# Substitutions in a minibinder against magnesium-dependent phosphatase P8B7.31

The target is the fungal (Dikarya) magnesium-dependent phosphatase P8B7.31, possibly a single domain of it.

Target sequence: MEARWPRLVVFDLDYTLWPLWVDTHVDPPLKRTQHINQVVDRGGQPLSFYDPVPEILFQLRQNNVKIGAASRTQAPSVAKQALAGLMITPPASQEPPVSALSLFDYMEIYPGSKVAHFRRLAQLSEIPFHDMLFFDDEHRNGT

The site includes the target's N-terminal segment, a largely hydrophobic strand and a helix, along with neighbouring loops. The binder is a 68-residue miniprotein.

Starting binder sequence: MISLVFIKSGDDVYKVLFSPAMLSKRGSISINFLDDEEVSHVIRLYLKDGKVYAEINGKEDLEVEIRN

This is the structural model for those sequences.
Amino acid sequence: MEARWPRLVVFDLDYTLWPLWVDTHVDPPLKRTQHINQVVDRGGQPLSFYDPVPEILFQLRQNNVKIGAASRTQAPSVAKQALAGLMITPPASQEPPVSALSLFDYMEIYPGSKVAHFRRLAQLSEIPFHDMLFFDDEHRNGT
Amino acid sequence: MISLVFIKSGDDVYKVLFSPAMLSKRGSISINFLDDEEVSHVIRLYLKDGKVYAEINGKEDLEVEIRN
């Protein structure tokens, strides 16, 4: 059986790429620090991708896989600050770090039903759902 | 550590990257996709005794393999 990459991989943000909720746990604004893969909020609380995330993003791009974000956050601007501020580099690369935001081909970051996000991602990318995979946090919503 | 997740759907096998470190705060993460009939399939990845397992909630022809 020959395996192939999907054409688009879509990530939720909170508790999928980083271990917090930006609309609850962050006191904005978020600013870069001297450290790669780190921003800090006004109170000094750090936000970083889970350690393997930068390598995953670069490997997806190396394999010509489009990258999308889909988030229901109540703080879309803070989520975009985090993506823009997180400076990351390919493993074993001597190239300068880049903003993680630059690795995302599509972003749908706003409150509401996730169905709307998925439909818009399909429209914008022109990639059918069967060629997409979506990662999200299976967090119980009050149940 | 980054693992490959292999998803077999009919005659197609997709691969995607994943890491158990993404499970450490919540214990699980979901991979979702829609098939050609727009039926939603969910693969729940979770950590048990230091190993990653998959739970599938979708059509019967869906199979998942995780390689570390």

All structures and outcomes here come from a structural model, and are plausible predictions without experimental confirmation. Each mutant is built from and compared with the working design, the best one up to that point. Substitutions always refer to the binder.

## 1. I7T

I7T is predicted to be deleterious and is dropped. In the binder's first strand, I7 rests against target L133, whereas threonine makes no lasting contact. The smaller, more polar side chain probably leaves this leucine less well covered.

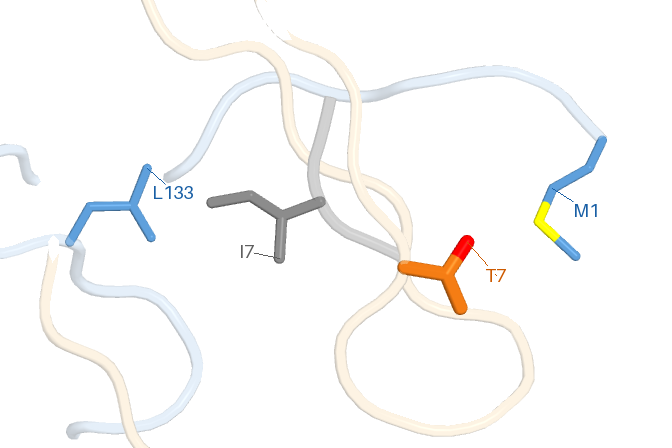
I7T near target M1 and L133, with the old side chain gray, the new one orange and target residues blue. The close-ups each come from a single predicted structure, whose polar contacts are dashed; some don't hold up in repeat predictions, and the text doesn't count them.

## 2. F18M

F18M comes out ahead in the prediction and becomes the working design. The second-strand phenylalanine only grazes target I56 and F135, while methionine settles against F135. A flexible chain may fit here better than a rigid ring, although binder I2 loses contact with target P52.

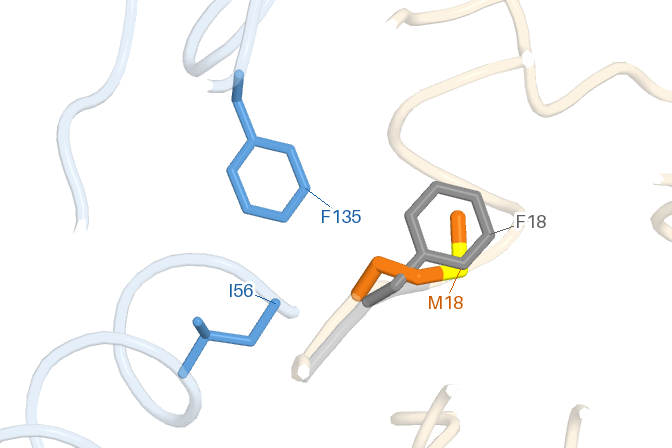
F18M with target I56 and F135.

## 3. V13R/K15W

Computed binding falls sharply with V13R/K15W, which is discarded. Both original second-strand residues hydrogen-bond backbone to backbone with target R4, with V13 lying against target M1 and A3, and K15 along A3, R4 and W5. The mutant cannot be placed reliably. Added bulk, or a positive charge near R4, may disturb this pairing.

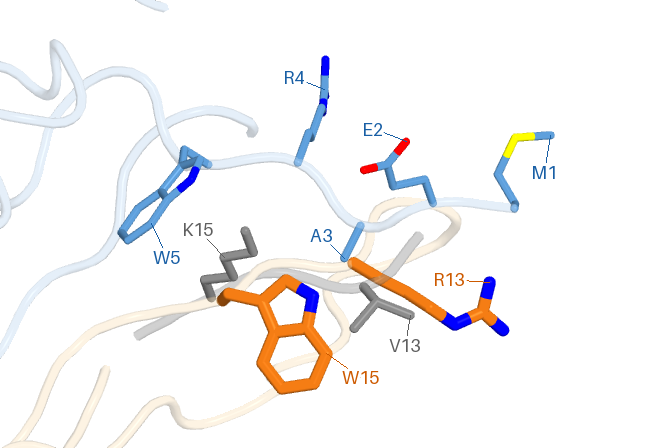
V13R and K15W with target residues M1 to W5.

## 4. I2V/A21G

I2V/A21G is predicted to be severely damaging and is not kept. Binder loop residue I2 touches target E55 and I56, and helical A21 meets target P52. The model finds no convincing arrangement for the mutant. Both substitutions remove nonpolar surface facing the target helix, and glycine may also loosen the binder's own helix.

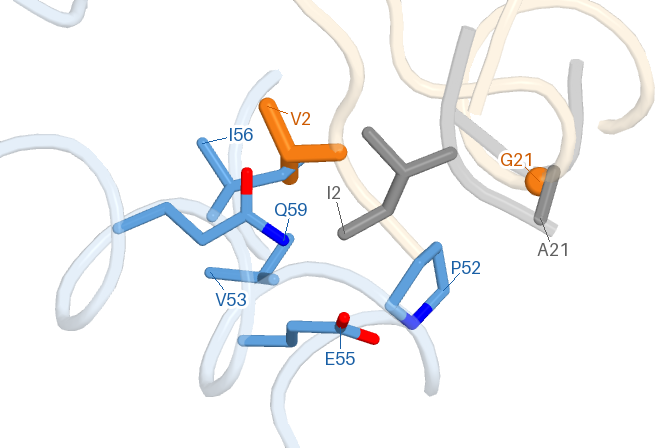
I2V and A21G near target P52, E55 and I56, with the mutant overlaid on the earlier design's pose.

## 5. K25L/D35Q

K25L/D35Q comes out behind in the prediction and is set aside. Binder loop residue K25 lies against target Y15, P19 and Y50, but leucine merely brushes Y50. Position 35 stays marginal, shifting from target H130 to F129. Losing lysine's reach is a plausible cause, though the substitutions are not tested separately.

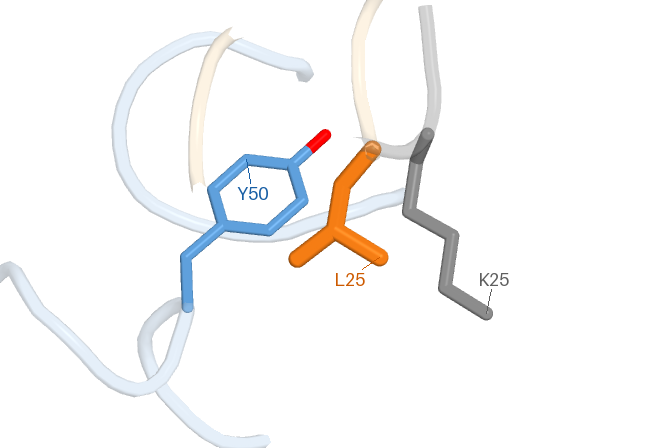
K25L near target Y50, with the old binder overlaid on the new pose.

## 6. I2L/M18L

With I2L/M18L, computed binding goes down, so the working design stands. L2 keeps target I56 but loses E55, and L18 lacks methionine's contact with target F135. Since both exchanges preserve hydrophobicity, side-chain shape seems to matter at one or both positions.

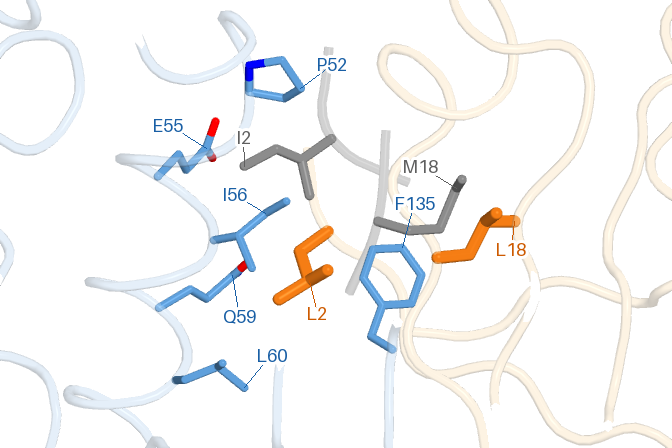
I2L and M18L with target E55, I56 and F135.

## 7. K8S/F33E

K8S/F33E is predicted to be strongly deleterious and is rejected. First-strand K8 touches target M1, and third-strand F33 covers target L133. Neither replacement holds a contact, and binder K25 also leaves target Y15 and P19. A carboxylate is likely a poor partner for the leucine, but the shortening at position 8 may share responsibility.

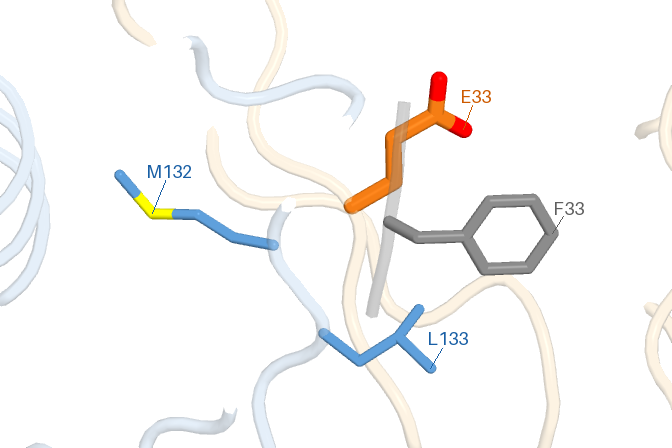
F33E with target M132 and L133.

## 8. I29M/F33Y

The prediction puts I29M/F33Y behind, and it is not retained. In the third strand, M29 preserves isoleucine's contact with target F135, but Y33 only skims target M132 and L133. Binder V16 also loses L133, and binder L17 loses target I56. Tyrosine's hydroxyl may be unwelcome on this nonpolar patch, though methionine could contribute to the shift.

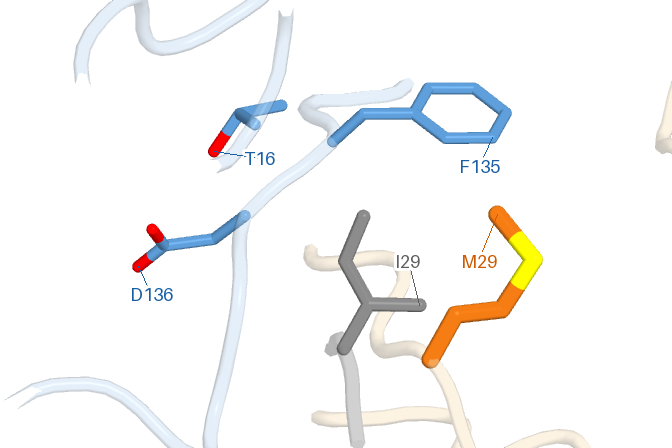
I29M with target T16, F135 and D136.

## 9. F6Y/K15R

F6Y/K15R is predicted to be highly damaging and is abandoned. Y6 touches target A3 as phenylalanine does. R15 retains lysine's contacts with target A3, R4 and W5, including the backbone pairing, and adds a hydrogen bond to the A3 backbone. The contacts do not explain the loss.

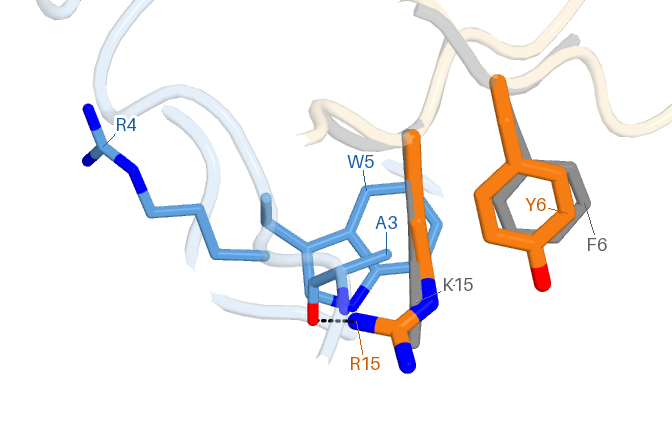
F6Y and K15R with target A3, R4 and W5.

## 10. M22K

M22K alone sends computed binding far down and is discarded. From the binder's helix, M22 leans on target Y50; with lysine, no dependable complex emerges. The side chains are similar in length, so the likely problem is a charge introduced into largely nonpolar surroundings.

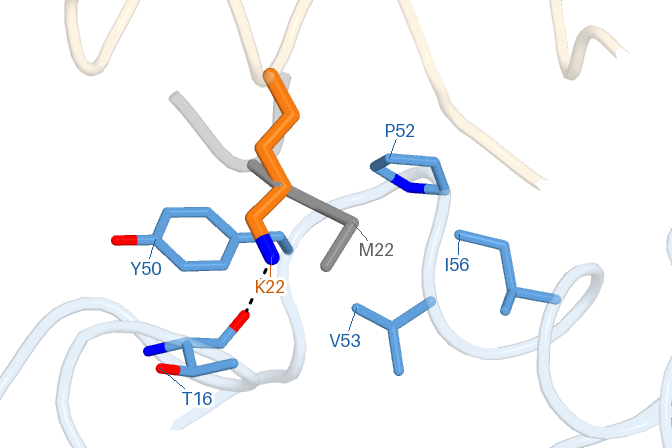
M22K with target Y50, P52, V53 and I56.

## 11. Y14F/V16T

Y14F/V16T is predicted to be beneficial, and both substitutions join the working design. In the second strand, Y14 contacts target R4, while F14 additionally reaches target P6 and L133. Binder T16 keeps valine's contacts with target L133 and F135. Removing the tyrosine hydroxyl may let the ring sit closer to nonpolar surface, but neither substitution can be credited alone.

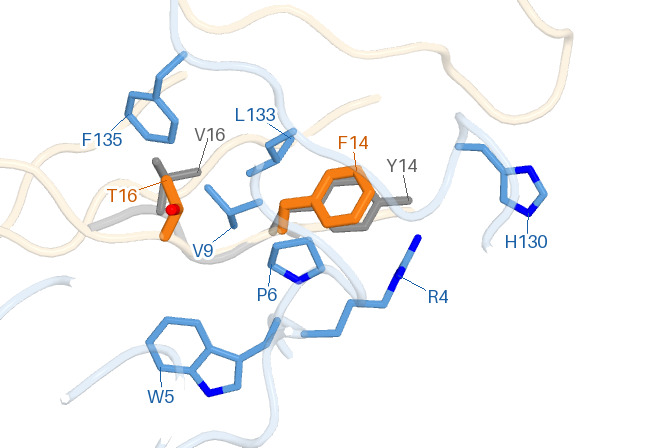
Y14F and V16T with target R4, P6, L133 and F135.

## 12. F6I/S30N

Computed binding goes up with F6I/S30N, which is carried forward. I6 has only a faint version of phenylalanine's contact with target A3. Third-strand N30 keeps serine's backbone pairing with target D136, and hydrogen-bonds to the backbone of target E138, a residue that serine also bonds to. Some contacts elsewhere disappear, including binder F14 with target P6, so the source of the gain is unclear.

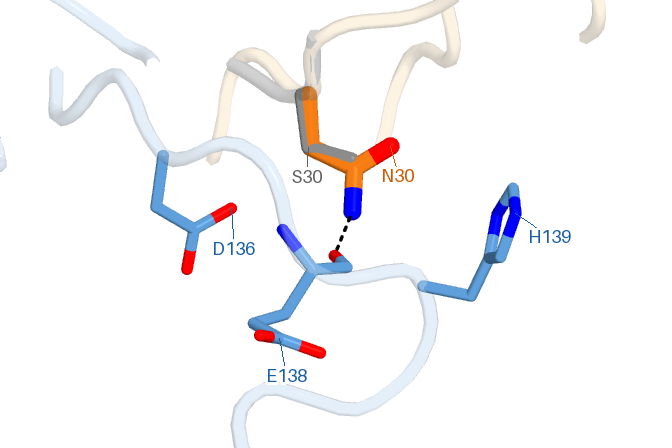
S30N with target D136, E138 and H139.

## 13. M22L/L34E

M22L/L34E is predicted to be deleterious and is left out. L22 keeps target Y50 but trades methionine's current contact with V53 for P52, and binder A21 loses P52. Third-strand E34 still meets target F129, as leucine does. The branched L22 may shift the binder's helix, or glutamate may suit the aromatic ring poorly.

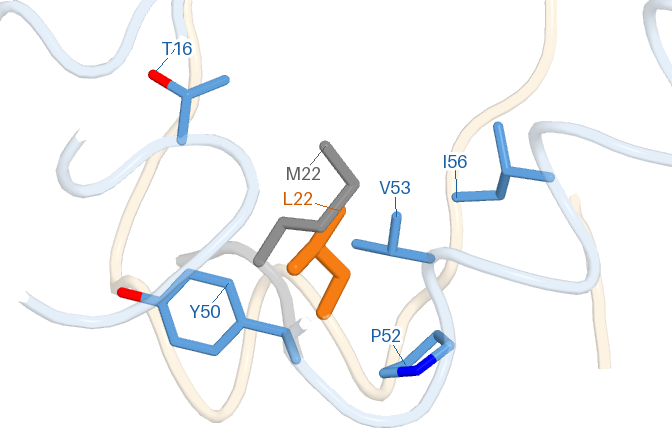
M22L with target Y50, P52 and V53.

## 14. M1E

M1E is predicted to be neutral, and the working design keeps methionine. Either side chain only glances off target P52. The binder's N-terminus probably lies too far toward the edge of the interface for this charge to matter.

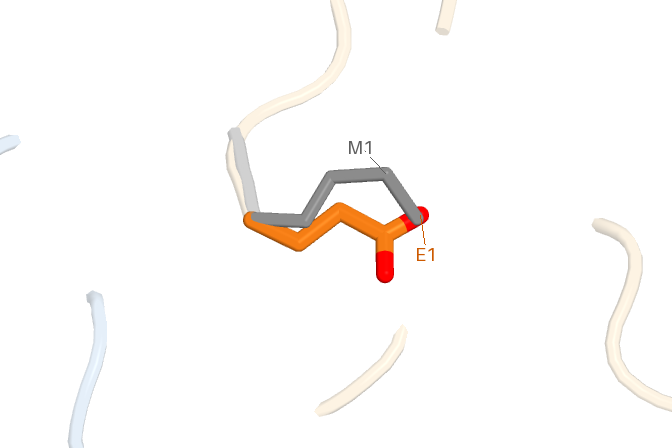
M1E, with no target residue near enough to be drawn.

## 15. T16K/L34I

T16K/L34I falls far behind in the prediction and is dropped. Binder T16 sits against target L133 and F135, and L34 against target F129, but the mutant's placement is uncertain. A hydrophobic spot that accepts compact valine or threonine may have no room for a long, charged lysine, although an effect of L34I cannot be excluded.

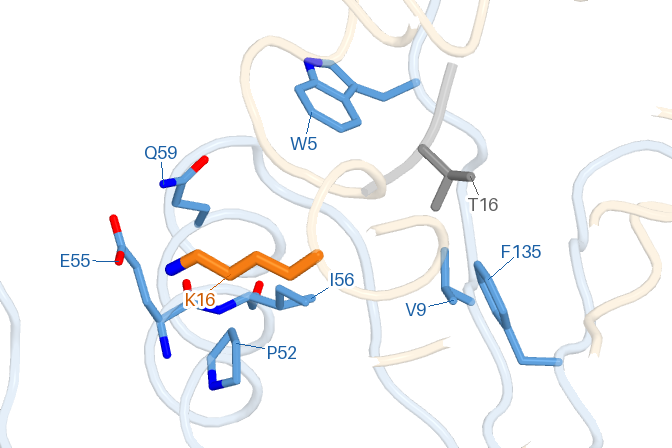
T16K near target W5, I56 and F135, with the mutant overlaid on the earlier design's pose.

## 16. I29R/N32Y

Computed binding drops steeply with I29R/N32Y, and the working design is unchanged. I29 contacts target T16 and F135. Arginine leaves F135, reaches target D137 and hydrogen-bonds to target T16 and the Y15 backbone. Y32 keeps the backbone pairing with target F134 and lies against F134 and D136, but loses asparagine's additional bond to the F134 backbone. The new interactions apparently fail to repay these losses.

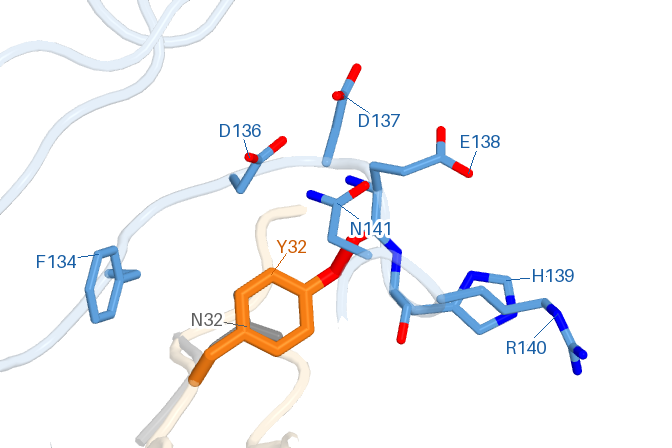
N32Y with target F134, D136 and E138.

## The resulting design

The best design is mutant 12, carrying F6I/Y14F/V16T/F18M/S30N. It is predicted to be far better than the starting binder, and its interface is modelled with confidence.

Final binder sequence: MISLVIIKSGDDVFKTLMSPAMLSKRGSININFLDDEEVSHVIRLYLKDGKVYAEINGKEDLEVEIRN

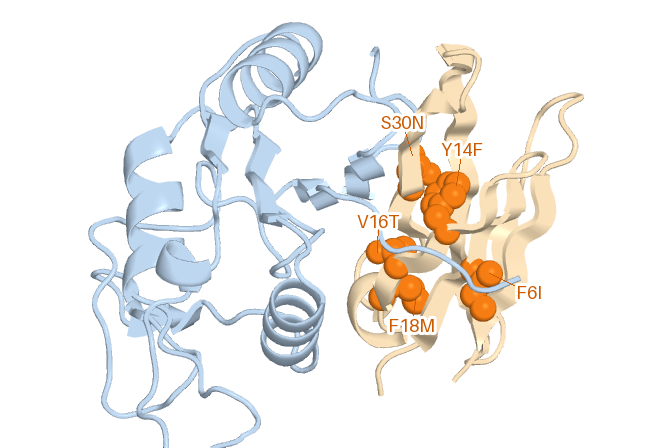
The final complex, with the target pale blue, the binder pale orange and side chains that differ from the start as orange spheres.

## What this target wants from a binder

The predictions favor backbone pairing on both sides of a hydrophobic centre. Binder V13 and K15 pair with target R4, while binder N30 and N32 pair with target D136 and F134. Between them, target L133 and F135 are best served by phenylalanine at binder positions 14 and 33, compact threonine at 16, and isoleucine at 29 and 31. Binder I7 and M18 are each favored in single substitutions, although their contacts do not persist in the final model.

Against the target helix, the favored binder residues are I2, A21 and an uncharged M22, alongside L17, which is never varied. Toward the rim, binder L34 covers target F129, and the long side chains of K25 and R26 reach target Y15, with R26 also forming a salt bridge to target D137. Binder position 1 tolerates a negative charge.

The predictions disfavor threonine at binder position 7 and lysine at 22. Paired substitutions, which are less conclusive, also argue against charge at 16, 29 or 33, enlarging 13 and 15, and trimming 2 and 21. Extra hydrogen bonds do not guarantee a predicted gain, and they appear to be a poor exchange for hydrophobic coverage.